Designing a minibinder against Brachyspira CheX

A methionine sits on a helix in the middle of this site on CheX, a chemotaxis protein from Brachyspira, with a glutamate one turn away on one side and a glycine one turn away on the other. The binder is a helical protein of 65 residues. All structures and outcomes here come from a prediction model, and none has been measured.

Target sequence: MFDLDVVNAFSKGTVVILKSYFNSNVGKGSIKIHRNANHVGGVIVFIGINGDLSGRLMFNMSKATAFKLASALNMESITVIDDMFISTIKEFVNMVAGSAINELSTKHIDLDMTPPAILMSDQLSMLERENDQILSICYKTELGEIFMNLIIFNQTPS

Starting binder: NILPLILRMLRLGNPPFGDERYKRIMRILRKLLKKNPDDPPIRKEIESLMREAERKYEKYIRRKQ

Folding the sequences together gives this model.
Amino acid sequence: MFDLDVVNAFSKGTVVILKSYFNSNVGKGSIKIHRNANHVGGVIVFIGINGDLSGRLMFNMSKATAFKLASALNMESITVIDDMFISTIKEFVNMVAGSAINELSTKHIDLDMTPPAILMSDQLSMLERENDQILSICYKTELGEIFMNLIIFNQTPS
Amino acid sequence: NILPLILRMLRLGNPPFGDERYKRIMRILRKLLKKNPDDPPIRKEIESLMREAERKYEKYIRRKQ
Repeated sequence: MFDLDVVNAFSKGTVVILKSYFNSNVGKGSIKIHRNANHVGGVIVFIGINGDLSGRLMFNMSKATAFKLASALNMESITVIDDMFISTIKEFVNMVAGSAINELSTKHIDLDMTPPAILMSDQLSMLERENDQILSICYKTELGEIFMNLIIFNQTPS
Repeated sequence: NILPLILRMLRLGNPPFGDERYKRIMRILRKLLKKNPDDPPIRKEIESLMREAERKYEKYIRRKQ
């Protein structure tokens, strides 16, 4: 079962970044919780979460949406997959995870994070099917749909 | 409005401040200076953020020695 404080911290971290940088309707769009991870082909960026729980934070978006996100976060048109694009998408997940971990520390949930990784592949569905507990939230933004997937590994049913 | 995002980048302690975050912050701040050449309060705020970024980067570099 997902801890509500954990879910809210990562969701809030995501909304604050998407809202504070863009004059977007992230708060007006529907936030939907999916039992199966919803993915579009394109870009995955993910980060490992360790400590009081073990899991993964994963963002999925189309390549077009990722270019728009990278462009927005740099105030510069980013139209190719280069070092700037990759570092920007990695920094996005760093900011969400770091914000969530800081908030959860004030609630006595102590977590740490790994360096982020990025994948670009049409074979994204293989990564989605391995986990016991996946919470997915779709953020509908002016940049496109951005899927946040929170995956918790702490279940050991026996 | 990108200044709140820059503040988040600048003050986020996990992961620690490093080369990539410094470069990104400075690049964005220089673009903001170009876009706001005749607004002294905004220029002063941007320059203050640049000085804060420079101080954090100097601290980071000293620790790498």

That methionine is target M95, and binder M9 and L12 are among the residues resting against it at the start. The binder's second helix runs past target E91, N74 and M75. Each variant is made from the best design so far, which I call the working design.

1. By the model's reckoning, N1D/R8H/F17N binds about as well as the start, which remains the working design. In the first helix, H8 lies against target V16 just as the arginine does. D1 settles onto target S20 and loop residue N17 grazes target E91 and N94, while packing on target Y21 and M113 is lost. Gains and losses may simply cancel.

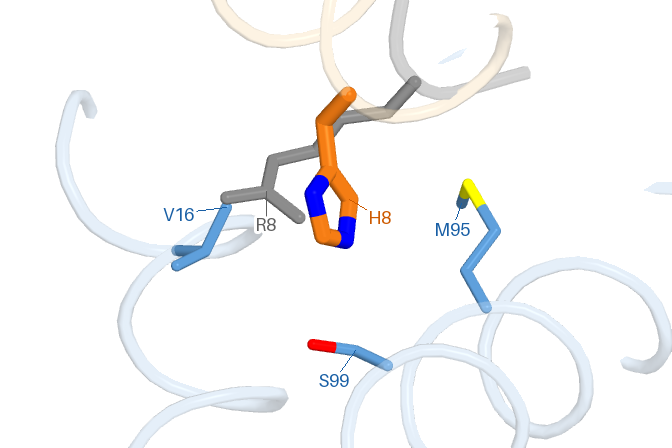
R8H near target V16, M95 and S99, with the old side chain gray, the new one orange and target residues blue. In every panel, a dashed line is a polar contact in that particular model; the text goes by what most predictions agree on, which may be fewer bonds.

2. With I2L/E20Q/R24P included, the binder is expected to underperform the working design, and the set is dropped. The model cannot place this variant reliably. The original R24 hydrogen-bonds to target N74, S87 and T88 from the second helix. Proline lacks the backbone NH that a helix relies on, so distortion is a plausible cause, though the other substitutions may contribute.

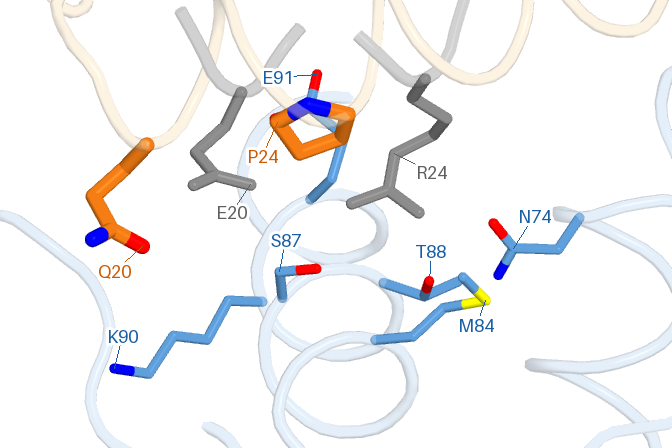
R24P and E20Q with target N74, S87, T88 and E91.

3. N1D/F17N/R24F is predicted to bind more tightly and becomes the working design. F24 trades the arginine's hydrogen bonds for packing against target T88 and E91. N17 hydrogen-bonds to target N94 and leans on target P116, where F17 has no lasting contact. Variant 1 carries N1D/F17N without a gain, which hints at the new ring, but R8H clouds that comparison.

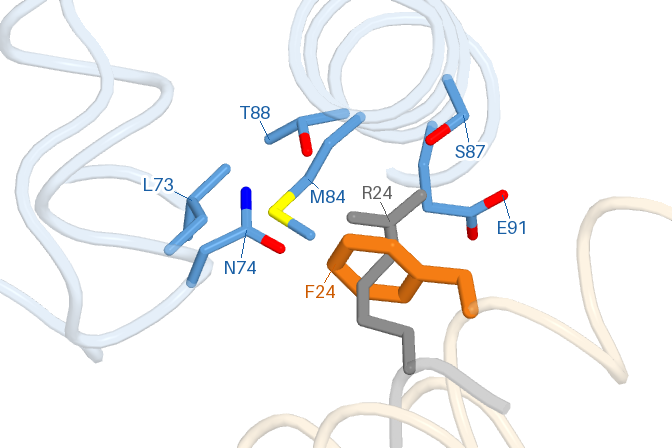
R24F among target L73, N74, T88 and E91.

4. With M9L/I28V/L32A, the modelled association seems to deteriorate, so nothing is kept. In the working design, M9 covers target E91 and M95, I28 meets target N74, and L32 meets target M75. Shortening all three side chains may leave the nonpolar face underfilled, but there is no dependable pose to check.

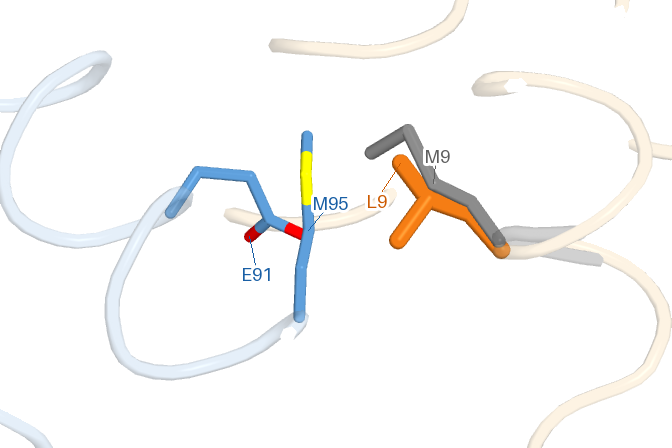
M9L beside target E91 and M95.

5. The model rates R8H/G13P a stronger binder than the working design, and both substitutions carry forward. P13 rests on target G98 and N102, whereas the glycine only brushes the latter. H8 sits more loosely on target V16 than the arginine, and binder R11 gains a backbone hydrogen bond to target N102. Proline may steady the loop against the flat spot left by the target's glycine, although it is not tested alone.

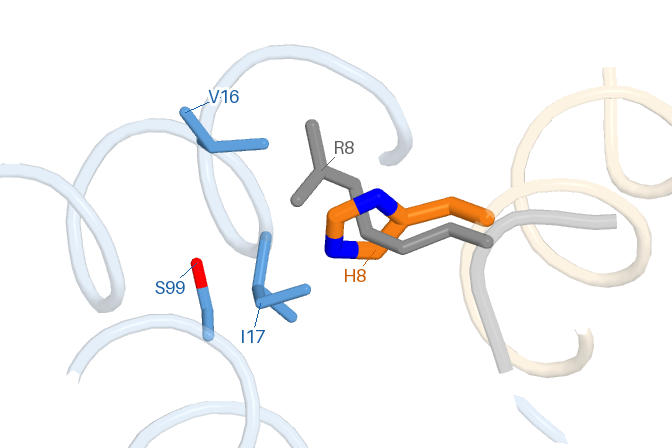
R8H with target V16, I17 and S99.

6. Given I2M/V28's smaller neighbour changes as a set, I2M/M9V/I28V, the binder is expected to outbind the working design, and replaces it. Position 2 shifts from target Y21 to L73 while keeping target M75. V9 retains target M95 but leaves E91, and V28 makes only light contact. Binder F24 now reaches target M95, and H8 hydrogen-bonds to target S99. The smaller valines may let the helices seat differently.

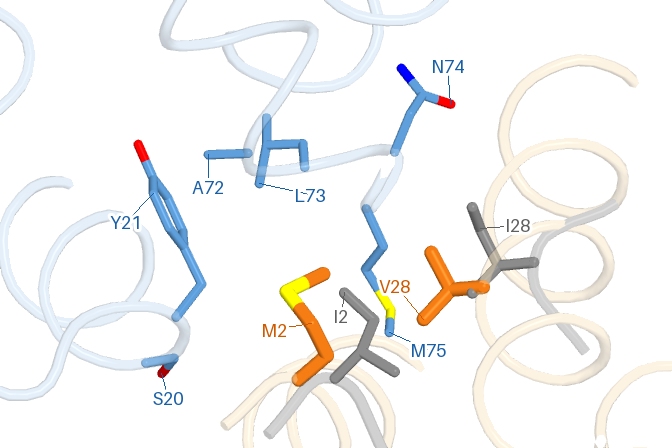
I2M and I28V near target Y21, L73, N74 and M75.

7. K23A/D38G/P41A comes out likely on par in predicted binding, and the working design stays. None of these positions, in the second helix, the following loop and the third helix, engages CheX steadily before or after. Binder K31 loses some packing on target E76 at no apparent cost.

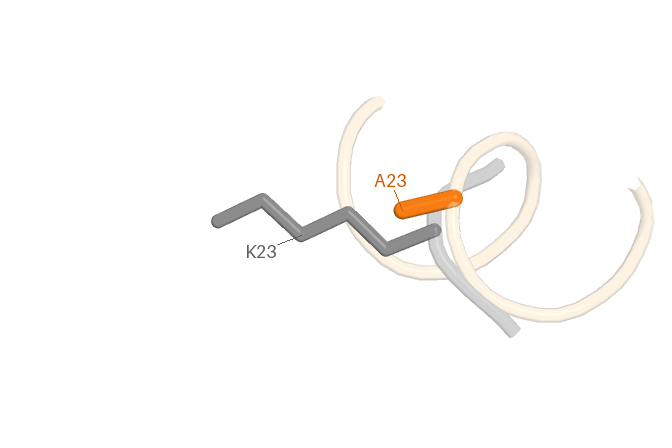
K23A, with no target residue close enough to draw.

8. With M2L/V9E/K31Y, predicted association deteriorates sharply, and the variant is rejected without a trustworthy pose. V9E puts a carboxylate where valine touches target M95, and burying a charge there is probably costly. K31Y also removes the amine that pairs with target E76 and bonds to the backbone of target N74, while M2L alters the side chain facing target L73 and M75.

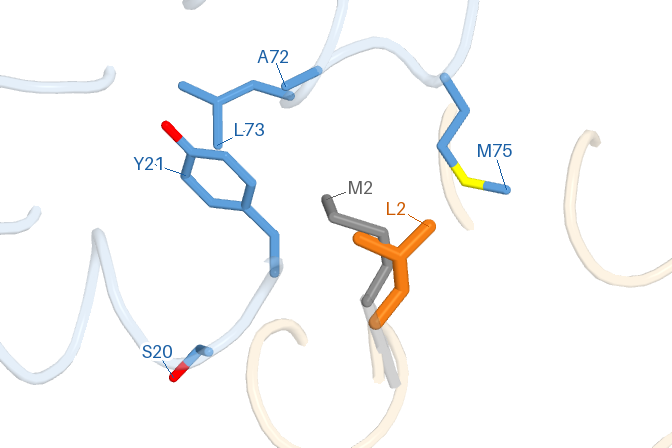
M2L laid onto the earlier design's pose, near target Y21, L73 and M75.

9. By the model's estimate, L12E/P15K/K31L is a far weaker binder, with no convincing placement, and is discarded. Charges replace the loop residues that cover target M95 and S99 (L12) and target N94 (P15). Leucine at 31 cannot form the salt bridge to target E76. Either kind of mismatch could explain the drop.

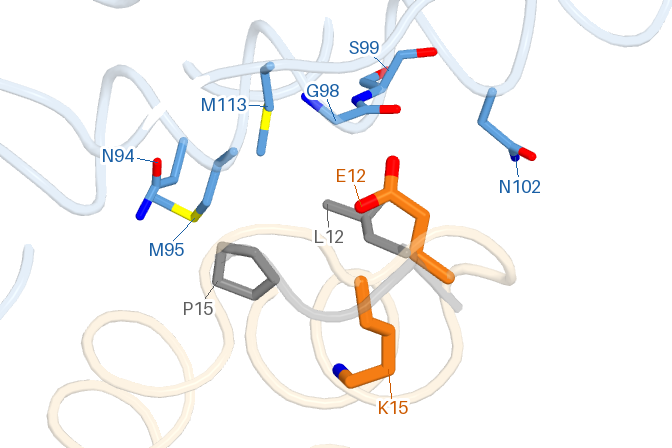
L12E and P15K with target N94, M95, G98 and S99.

10. Carrying L12S/E20D/K35F, the binder is expected to fall far short of the working design, which stands. S12 loses the leucine's contact with target M95 and only skims target G98 and S99. The shorter D20 gives up a hydrogen bond to target S87, while F35 still lies on target M75. Uncovering target M95 is my suspicion, though the substitutions are not separated.

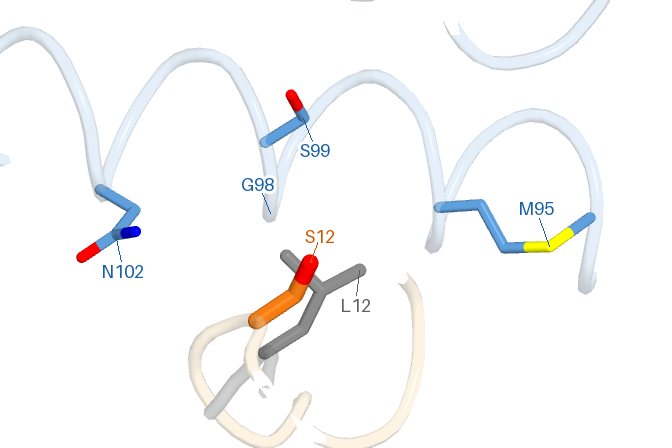
L12S beside target M95, G98, S99 and N102.

11. L5N/R27Q/K35V is computed to be much looser and is not kept. L5N makes the contact with target I17 polar. R27Q shortens a side chain that hydrogen-bonds to target N74 and lies along target M84, and V35 may not reach target M75 as the lysine does. With the pose uncertain, these remain possible reasons only.

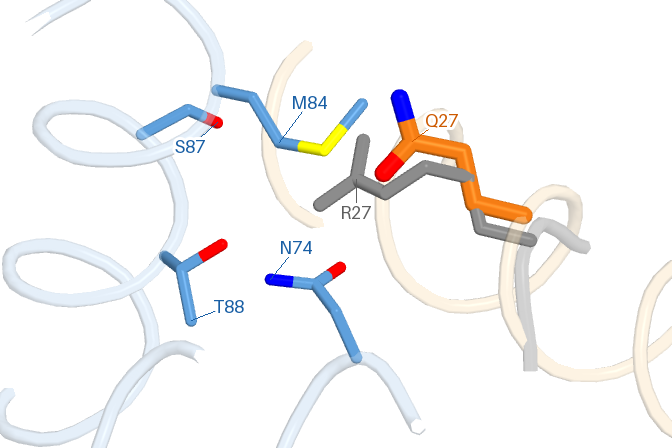
R27Q near target N74, M84, S87 and T88.

12. With D1N/P13E/F24L, modelled association seems to worsen greatly, so the working design is unchanged. L24 touches target N74 in place of the L73, E91 and M95 surface spanned by the ring. E13 loses the proline's light contact, and its binder neighbours let go of target N102, N94 and T114. Position 1 grazes target S20 either way, so the helix and loop substitutions are the likelier causes.

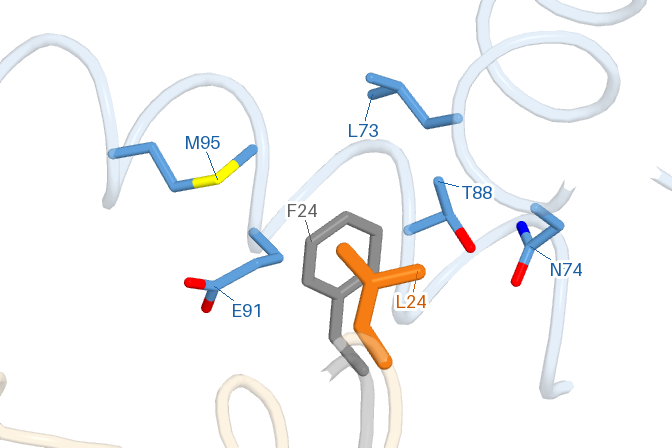
F24L among target L73, N74, E91 and M95.

13. The model judges L12I/F24L a far weaker binder, and it is set aside. I12 still contacts target M95 and S99 and adds G98, but L24 again misses target L73 and M95. The same loop contacts vanish as in variant 12, even with P13 present. The shared pattern suggests that leucine cannot stand in for the broad ring, although F24L is never tried alone.

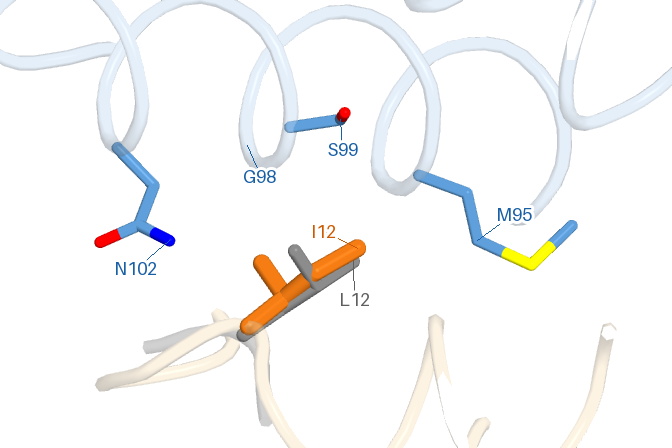
L12I with target M95, G98, S99 and N102.

14. With D1G/E20D/R21F in place, the binder is predicted to underperform, and the set is dropped. F21 keeps only a backbone hydrogen bond to target E91, where the arginine forms a salt bridge. D20 leaves target S87 and brings its negative charge near that same glutamate, so the local electrostatics probably suffer. Binder L12 also slips off target M95, while position 1 changes little.

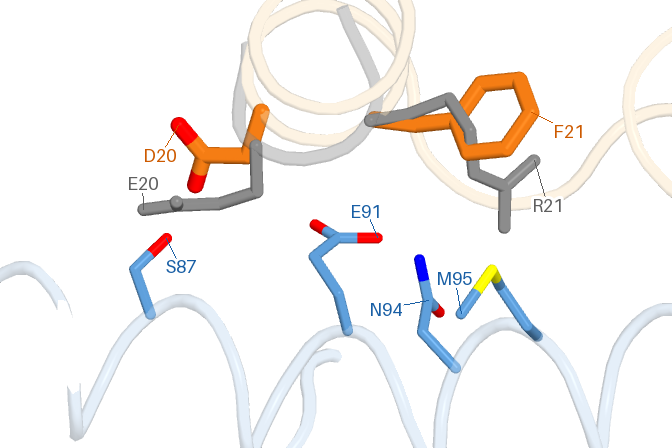
R21F and E20D near target S87, E91, N94 and M95.

15. M26L/Y60W/K64Q is likely tighter according to the model and becomes the working design. Position 26 in the second helix and positions 60 and 64 in the third have no stable contact with CheX in either version. Binder N17 picks up packing on target P116, but the contacts do not really explain the gain. An effect on the binder's own fold is possible.

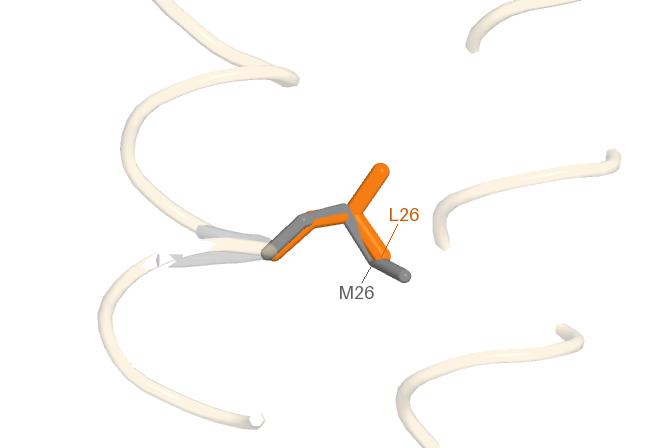
M26L, with no target residue near enough to show.

16. With L12T/P15T/K31Q, predicted association falls off steeply, and the variant is rejected. T12 sits on target G98 instead of M95 and S99, and T15 loses target N94. Q31 hydrogen-bonds to target E76 but forfeits the salt bridge and the bond to the target N74 backbone. New contacts from binder N17 and R21 apparently fail to compensate.

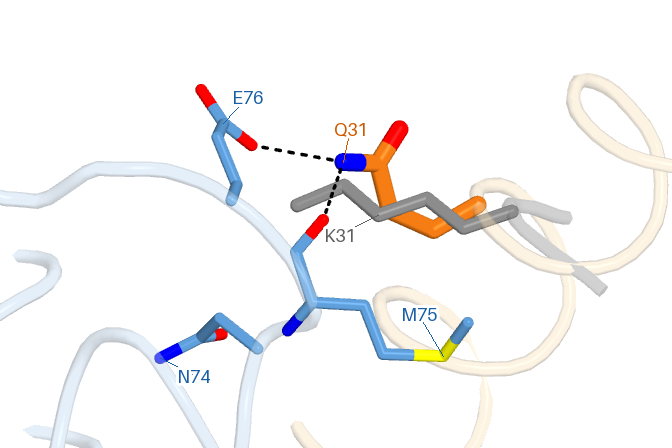
K31Q beside target N74, M75 and E76.

The best design overall is variant 15, which accumulates the substitutions of variants 3, 5, 6 and 15 and is predicted to bind far better than the start.

Final binder: DMLPLILHVLRLPNPPNGDERYKFILRVLRKLLKKNPDDPPIRKEIESLMREAERKYEKWIRRQQ

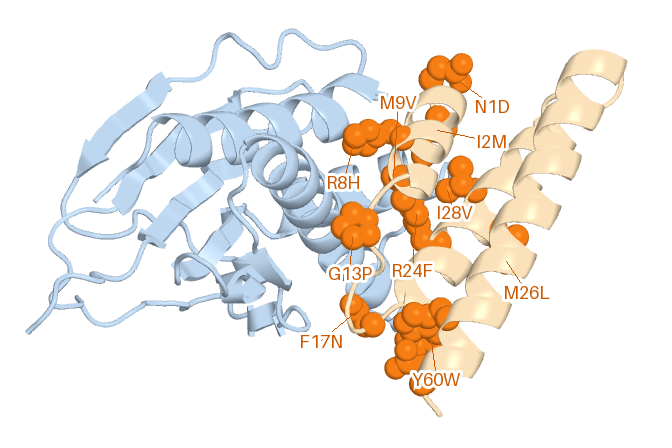
The final complex, with the target pale blue, the binder pale orange and side chains that differ from the start as orange spheres.

For this target, the predictions favor nonpolar cover around CheX M95: an aromatic ring at binder position 24, leucine at 12 and a compact valine at 9. They also favor a proline-rich loop, with binder P13 against target G98 and N102, P15 on target N94, P16 along target M113 to P115, and N17 hydrogen-bonding to target N94. Hydrophobic side chains suit binder positions 2 and 32, beside target M75, and position 5, beside target I17. Long basic residues complete the interface, with R21 paired to target E91, K31 to target E76 and R27 bonded to target N74.

Because the substitutions come in groups, each single-position preference is an inference. The predictions argue against charged or small polar residues facing target M95, proline or leucine at binder position 24, and giving up the positive partners of the two target glutamates.